# Nanobody design against the bacterial ribonuclease VapC

The site on VapC posed a problem of mixed chemistry. Its largely helical surface set phenylalanines and leucines beside glutamate, aspartate and arginine, so a binder faced both groups that shun water and charges that are costly to remove from it. Nothing was tested in an assay, and all structures and effects on binding came from a model's predictions.

Target sequence: MMLTFFDTNVLVYLFDTDSPEKANRARAVFGEAVEEGRFVISTQVLQEFFVTVTRKLAVPLSVVDAEEAVRGFAELSVTPVDVPQVLAAIGRSRTMQISFWDALIIEAALSVGATRLLTEDLQHGCRFDGLRIENPFL

Starting nanobody: EVQLVESGGGLVQAGGSLRLSCVASGILVALFPMAWYRQPPGNERDWVATIRLSTINYADSVKGRFTVSRDNAKNTLYLQMNSLEPEDTATYYCWDELFDIWGQGTLVTVSS

Computed backbone of the complex, before any changes:
Amino acid sequence: MMLTFFDTNVLVYLFDTDSPEKANRARAVFGEAVEEGRFVISTQVLQEFFVTVTRKLAVPLSVVDAEEAVRGFAELSVTPVDVPQVLAAIGRSRTMQISFWDALIIEAALSVGATRLLTEDLQHGCRFDGLRIENPFL
Amino acid sequence: EVQLVESGGGLVQAGGSLRLSCVASGILVALFPMAWYRQPPGNERDWVATIRLSTINYADSVKGRFTVSRDNAKNTLYLQMNSLEPEDTATYYCWDELFDIWGQGTLVTVSS
């Protein structure tokens, strides 16, 4: 009912050995959302997660471990990105002057009726219709 | 709320085999460690094995005899115990790190 959409950066912290405080916080918010049946992400999040944990972390995950993590996330609520979302995100990125990729995260969250979007990259406390942006690390 | 229930324990002769199951009543998330522990009579809980993602680690005392597996479709963690010895007699518990919860345990007795 009250769905929480997770941005890629929050999920990446679950595996980031260089940021133990944020990793612990990410684990807490992730566990709570999963236990309450409120967790949701999009296929864009899965794509960005795989690239980030295998290519961009200081201590990268192996491809095997990253695939297993993606399989684990795929057993939870994952919404596919579709063309209407892409077109809406193009418009939103122009009107709000945010990156296309951030706008697409917002559009995916709106499309599933999420009320919260957890992310480090957008301004905490902002609202987009019924969606509230939250930085769980503050 | 997630709860864990172990089953499959019982009496078995030395050299025998048992398969333990740990069924989660809620969602089971393969991303975080789950583990088997055992508590021999009159002793503390000892670690047996841990599974996280594709990695499984075993205590030295059970390597080669015990095998952990996970069936995510059934929300179940398994412990296959082969070549059982009397020293394996214990109450076996499963543990989930994400939720920090334990099952109630299942008793395994290995007779000489």
């Amino acid at each position: 009912m009250m769905l929480t959409f997770f941005d890629t950066n929050v999920l990446v912290y679950l595996f980031d050995t260089d940021s133990p405080e944020k990793a612990n916080r990410a684990r807490a918010v992730f566990g709570e959302a999963v236990e309450e049946g409120r967790f949701v992400i999009s296929t864009q999040v899965l794509q960005e997660f795989f690239v980030t944990v295998t290519r961009k972390l200081a201590v990268p995950l192996s491809v095997v471990d990253a695939e297993e993590a993606v399989r684990g996330f795929a057993e939870l609520s994952v919404t596919p990105v579709d063309v209407p979302q892409v077109l809406a995100a193009i418009g939103r990125s122009r009107t709000m002057q945010i990156s296309f990729w951030d706008a697409l995260i917002i559009e995916a969250a709106l499309s599933v009726g999420a009320t919260r979007l957890l992310t480090e990259d957008l301004q905490h406390g902002c609202r987009f219709d019924g969606l509230r942006i939250e930085n769980p690390f503050l | 709320e997630v709860q864990l229930v172990e089953s499959g324990g019982g009496l078995v002769q030395a050299g025998g085999s048992l398969r333990l199951s740990c069924v989660a009543s809620g969602i089971l998330v393969a991303l975080f460690p789950m583990a088997w522990y055992r508590q021999p009579p009159g002793n503390e809980r000892d670690w047996v094995a841990t599974i996280r993602l594709s990695t499984i680690n075993y205590a030295d005392s059970v390597k080669g005899r015990f095998t952990v597996s996970r069936d995510n479709a059934k929300n179940t963690l398994y412990l296959q115990m082969n070549s059982l010895e009397p020293e394996d007699t214990a109450t076996y518990y499963c543990w989930d790190e994400l939720f920090d919860i334990w099952g109630q345990g299942t008793l395994v007795t290995v007779s000489s």

Nanobody positions are numbered sequentially along the chain, with no antibody scheme. Substitutions always refer to the nanobody, and each variant was compared with the parent sequence, meaning the best design up to that point.

## The CDR loops

The starting nanobody could not be placed reliably on VapC, so its residues had no assignable contacts. The first variant, V29I/S54A, enlarged a CDR1 side chain and removed a CDR2 hydroxyl. Predicted binding was essentially unchanged. The placement stayed uncertain, and the starting sequence remained the parent.

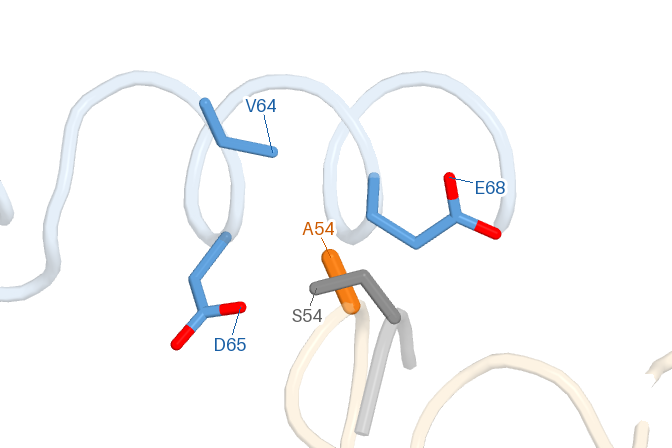
S54A near target V64, D65 and E68, with the old side chain in gray, the new one in orange and target residues in blue. Dashes in these pictures mark polar contacts in a single prediction; the text counts only contacts that most of the models share.

F32Y/L53T added a hydroxyl to a CDR1 ring and exchanged a CDR2 leucine for a small polar residue. Predicted affinity was lower. Both substitutions made the loops less hydrophobic, but without a dependable model of the complex the cause was unclear.

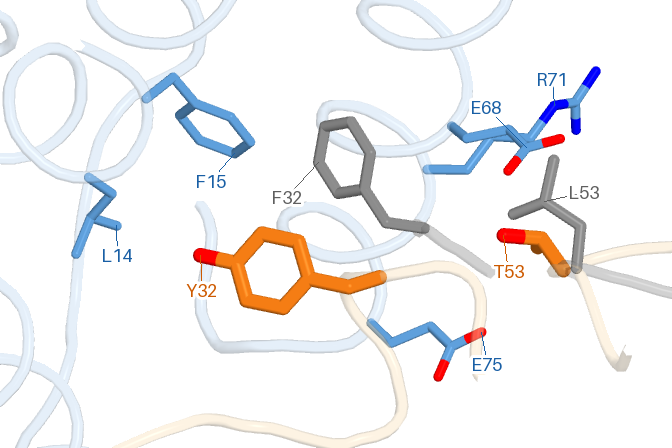
L53T and F32Y with target L14, F15, E68, R71 and E75, the parent overlaid on the variant's pose.

I27A/L98D shortened a CDR1 side chain and put an acid in CDR3. This reduced predicted binding, and no defined interface emerged to show which substitution mattered.

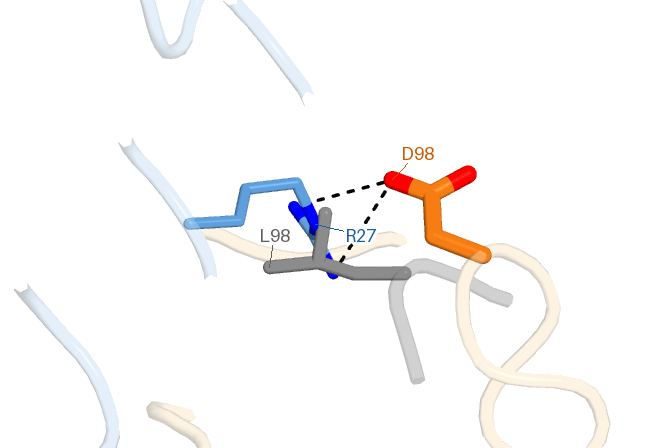
L98D beside target R27, the parent overlaid on the variant's pose.

V29I/L53N/E97W touched all three loops, with an amide replacing the CDR2 leucine and a large ring replacing a CDR3 acid. The variant had lower predicted affinity, and its position on the target was again unresolved.

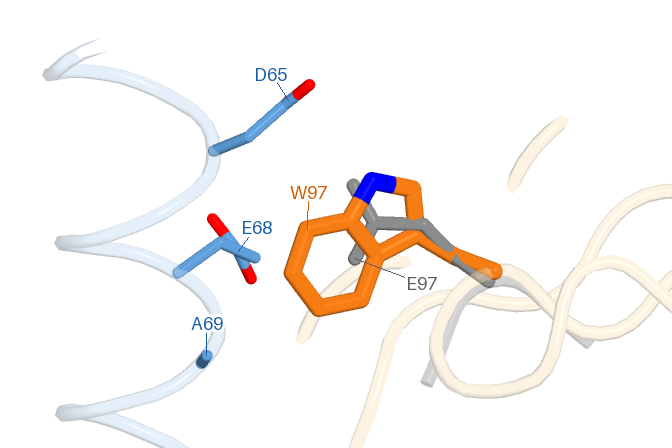
E97W with target D65, E68 and A69, the parent overlaid on the variant's pose.

L31D/S54R/F99R placed a charge in each loop. Predicted binding was reduced. Charged groups are expensive to bury, although no trustworthy contacts were available to test that explanation.

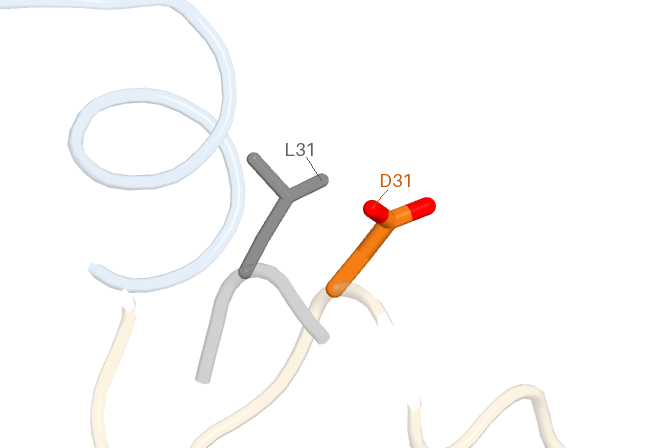
L31D, with the parent overlaid on the variant's pose and no target residue close enough to draw.

L31Y alone exchanged a CDR1 leucine for a larger aromatic residue. Predicted affinity came out lower. The binding mode remained undefined, but this single substitution suggested that position 31 suited leucine better than a bulky ring with a polar tip.

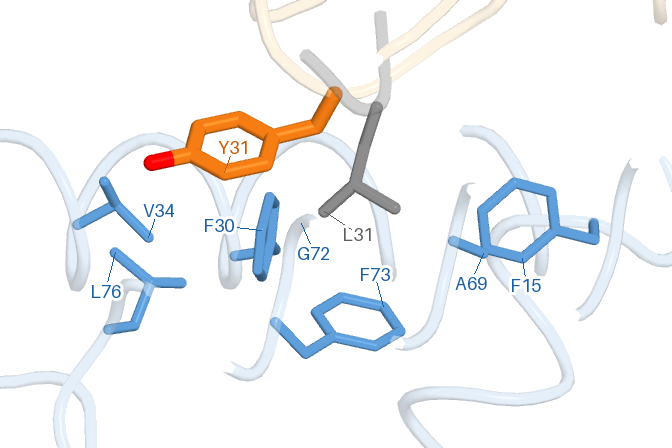
L31Y among target F15, F30, V34, A69, G72, F73 and L76.

S54A/L98N/F99N combined the CDR2 alanine with two asparagines in place of hydrophobic CDR3 residues. Predicted binding was greatly improved, and the variant became the parent sequence. The nanobody now had a well-defined position. Its A54 lay against target V64 and E68 and made a backbone hydrogen bond to target D65, while its N98 rested on target R27 and its N99 made no lasting contact.

S54A had brought no gain when paired with V29I, which pointed to the CDR3 substitutions or to the combination. A less hydrophobic CDR3 may have favored a single orientation, but no substitution was tested alone.

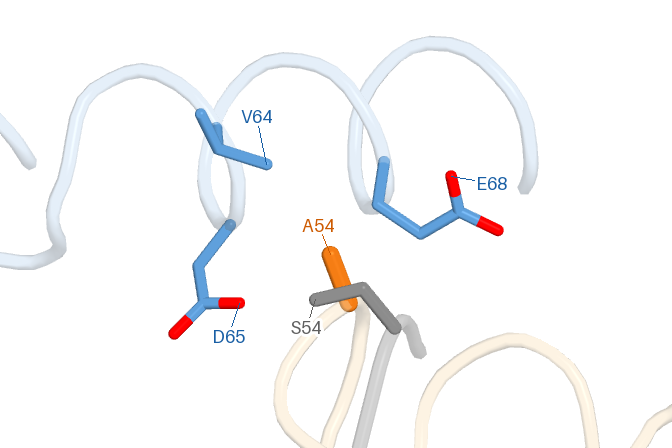
S54A beside target V64, D65 and E68.

## CDR1 and the surface around target G72

In the new parent, nanobody L28 contacted target F30, V34 and L76, and nanobody A30 grazed target G72. Nanobody L31 sat among target F15, F30, A69, G72 and F73. L28F/A30T/L31I changed all three, and predicted binding was reduced.

Nanobody F28 touched target G72 and L76, and T30 settled against target G72. Nanobody I31 kept target F15, G72 and F73 but lost F30 and A69. Neither position 28 nor 31 now reached target F30, so poorer coverage of that ring was a plausible cause.

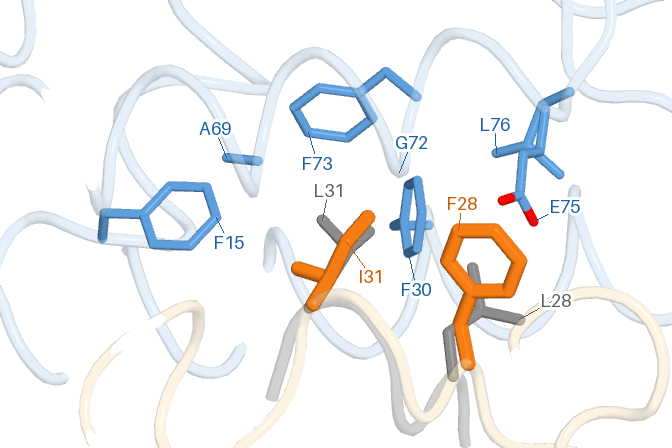
L31I and L28F with target F15, F30, A69, G72, F73, E75 and L76.

L28Y/R52H altered the same leucine, on target F30, V34 and L76, along with a CDR2 arginine that only brushed target D65. Predicted affinity was higher, and both substitutions were carried forward.

Nanobody Y28 lay against target F30, G72 and L76 and formed a hydrogen bond to the G72 backbone, while nanobody L31 lost its contact with that glycine. Nanobody H52 lightly touched target F15 and D65. Glycine leaves its backbone accessible, and tyrosine can offer a hydroxyl while its ring covers hydrophobic neighbors. That made L28Y the likelier contributor, though it was never separated from R52H.

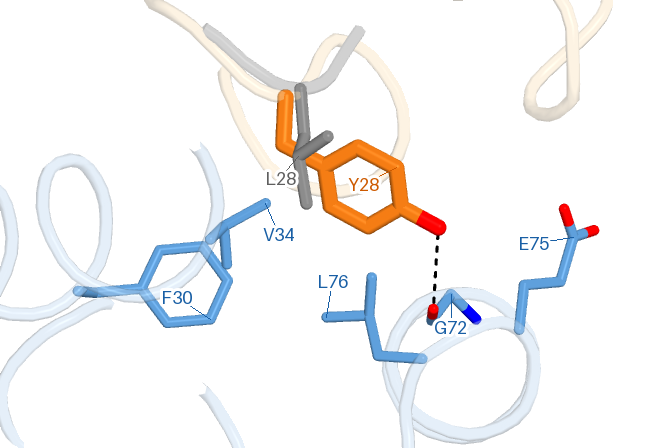
L28Y with target F30, V34, G72, E75 and L76.

## The phenylalanine patch and its borders

F32L/T55V/N98L replaced a nanobody ring that contacted target L14, R27 and F30, a threonine hydrogen-bonded to target D65, and the asparagine on target R27. Predicted affinity was much lower.

Nanobody L32 only skimmed target R27, and V55 lost the hydrogen bonding to target D65, while L98 still lay on target R27. Leucine apparently could not span the surface that phenylalanine had covered, but the other two substitutions may have shared in the loss.

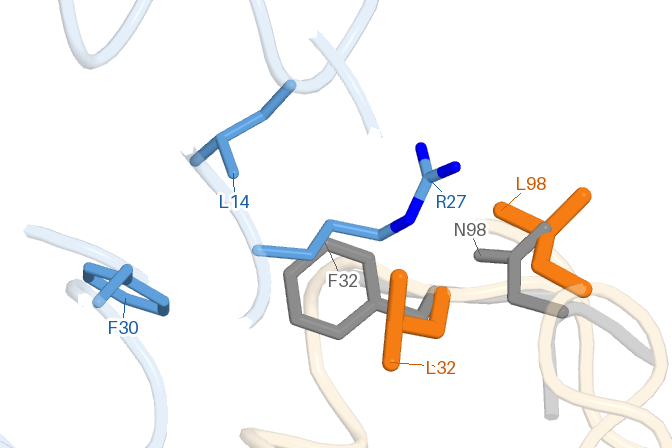
F32L and N98L with target L14, R27 and F30.

Nanobody L31 in the parent contacted target F15, F30, A69 and F73, next to nanobody F32 on target L14, R27 and F30. L31Q/F32H/A54P changed both, together with the alanine at target V64, D65 and E68. Predicted binding was sharply reduced, and the complex lost its defined arrangement. Polar groups probably suited the hydrophobic patch poorly. Proline also restricts the backbone and lacks an amide hydrogen, which could have disturbed the bond to target D65.

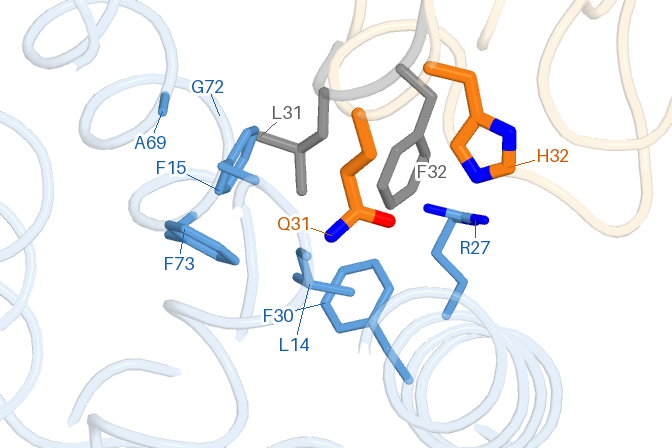
L31Q and F32H with target L14, F15, R27, F30, A69, G72 and F73, the variant overlaid on the parent's pose.

Y28H/L31T/L53Q replaced the tyrosine bonded to target G72, the leucine amid the target's phenylalanines, and a CDR2 leucine that spanned target F15, L61, D65, E68 and A69. The result was far lower predicted affinity, with no reliable placement. Stripping hydrophobic surface from both loops at once was the likely cause, although the individual effects could not be separated.

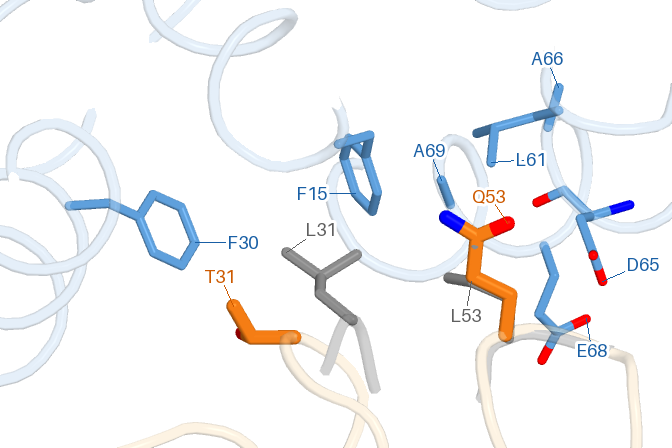
L53Q and L31T with target F15, F30, L61, D65, A66, E68 and A69, the variant overlaid on the parent's pose.

E97G removed a CDR3 glutamate that had no persistent contact with VapC. Predicted binding was about unchanged, and the parent was kept. The glycine made no stable contact either, consistent with a position that contributed little to the interface.

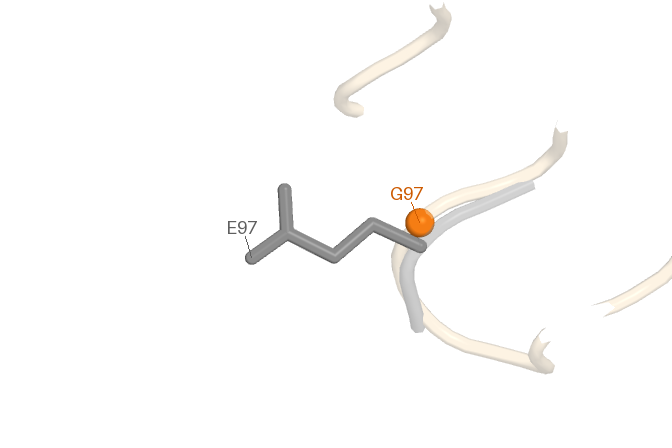
E97G, with no target residue close enough to draw.

L53Y/A54H put rings in place of the leucine over target F15, L61 and A69 and the alanine against target V64 and E68. Predicted binding was strongly reduced, and the nanobody's position became uncertain. This stretch of CDR2 had lain close to the target helix, so one or both rings may have been too bulky.

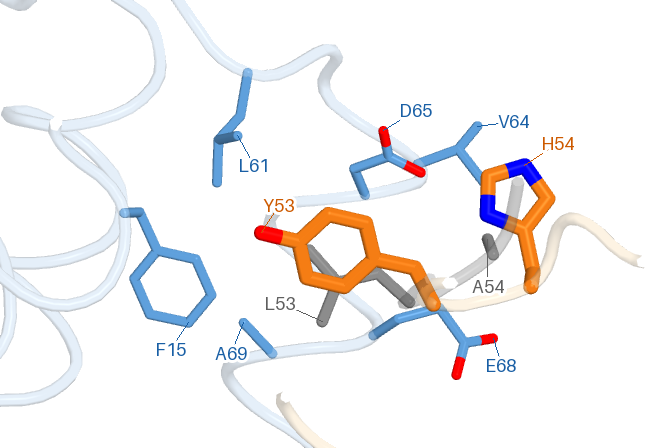
L53Y and A54H with target F15, L61, V64, D65, E68 and A69.

L53R introduced a positive charge where the leucine touched both hydrophobic target F15, L61 and A69 and acidic target D65 and E68. Predicted affinity was much lower, and no dependable pose remained. The nearby acids evidently did not compensate for the loss of leucine. Position 53 seemed to need a compact hydrophobic group, which also fitted the variants carrying threonine, asparagine, glutamine or tyrosine there.

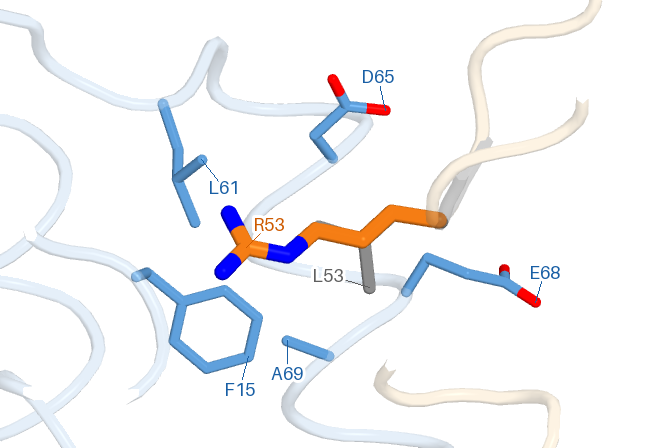
L53R with target F15, L61, D65, E68 and A69, the variant overlaid on the parent's pose.

L31E substituted an acid for the leucine nestled among target F15, F30, A69 and F73. This greatly reduced predicted binding and left the complex undefined. A carboxylate there would probably have shed water without finding a compensating charge. The earlier tyrosine and isoleucine variants suggested that shape mattered as well as polarity.

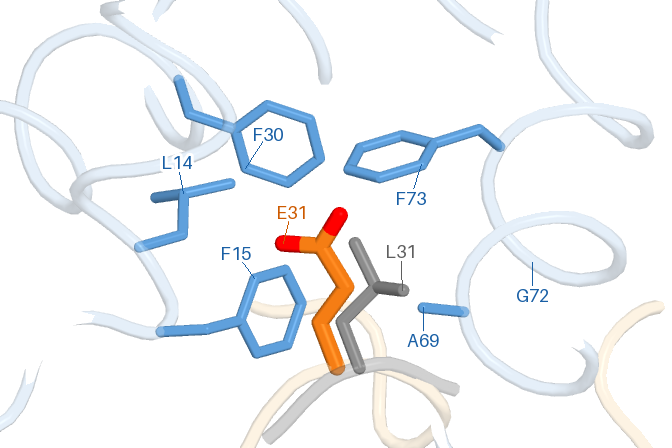
L31E with target L14, F15, F30, A69, G72 and F73, the variant overlaid on the parent's pose.

## The loop edges and target D65

V29I was then made alone, at a CDR1 valine with no regular contact with VapC. Predicted binding was improved, and this variant became the parent sequence. The isoleucine also lacked a lasting contact, so the interface did not explain the gain. It may have supported the loop's shape, an effect that depended on context, since V29I/S54A had not helped the starting nanobody.

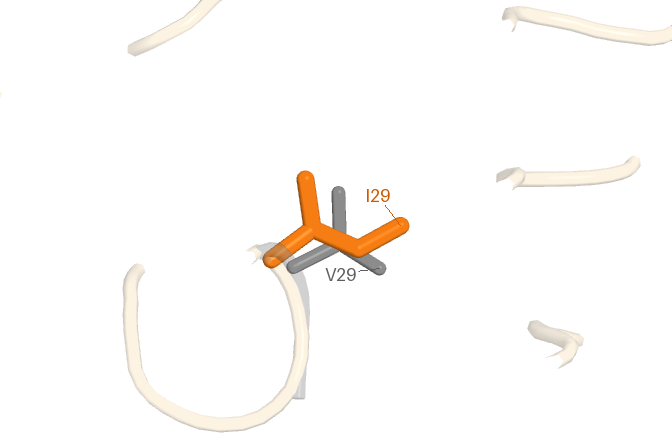
V29I, with no target residue close enough to draw.

H52N/T55S changed the histidine that brushed target F15 and D65 and the threonine whose backbone and side chain were hydrogen-bonded to D65. Predicted binding was roughly unchanged, so the parent stayed. Nanobody N52 and S55 each made only faint contact with target D65. Those hydrogen bonds therefore appeared dispensable here, and their loss was unlikely to be the whole explanation for F32L/T55V/N98L.

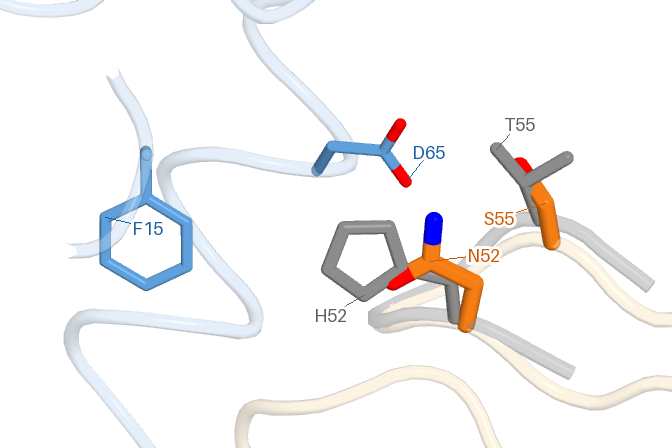
T55S and H52N with target F15 and D65.

## The interface as a whole

The best design carried L28Y/V29I/R52H/S54A/L98N/F99N. Its predicted affinity was far higher than that of the starting nanobody, and its interface was modelled with confidence.

Final nanobody: EVQLVESGGGLVQAGGSLRLSCVASGIYIALFPMAWYRQPPGNERDWVATIHLATINYADSVKGRFTVSRDNAKNTLYLQMNSLEPEDTATYYCWDENNDIWGQGTLVTVSS

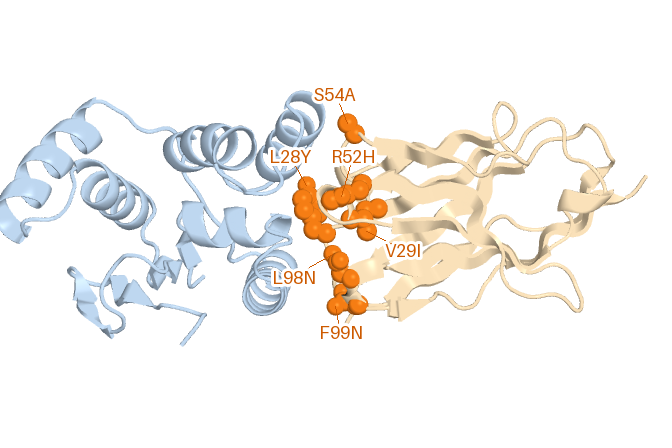
The final complex, with VapC in pale blue, the nanobody in pale orange and side chains that differ from the start as orange spheres.

The predictions favored a closely fitted hydrophobic center. Nanobody L31 and L53 had the clearest support, covering target F15, F30, L61, A69 and F73 between them. With less direct evidence, the predictions also favored phenylalanine at 32 over target L14, R27 and F30, tyrosine at 28 to reach the target G72 backbone, and a small residue at 54. Isoleucine at 29 helped without steadily touching the target.

Polar contacts lay around this center. Nanobody A54 and T55 bonded to target D65, the nanobody G26 backbone bonded to target E35, and framework R70 formed a salt bridge with target E68, though G26 and R70 were never varied. Asparagines at 98 and 99 arrived with the large predicted gain, while positions 52, 55 and 97 tolerated the modest or contact-free changes tried. The predictions argued against polar or bulky groups at 31 and 53, against a smaller or more polar residue at 32, and above all against a charge on either central leucine position, even with the target's acids close by.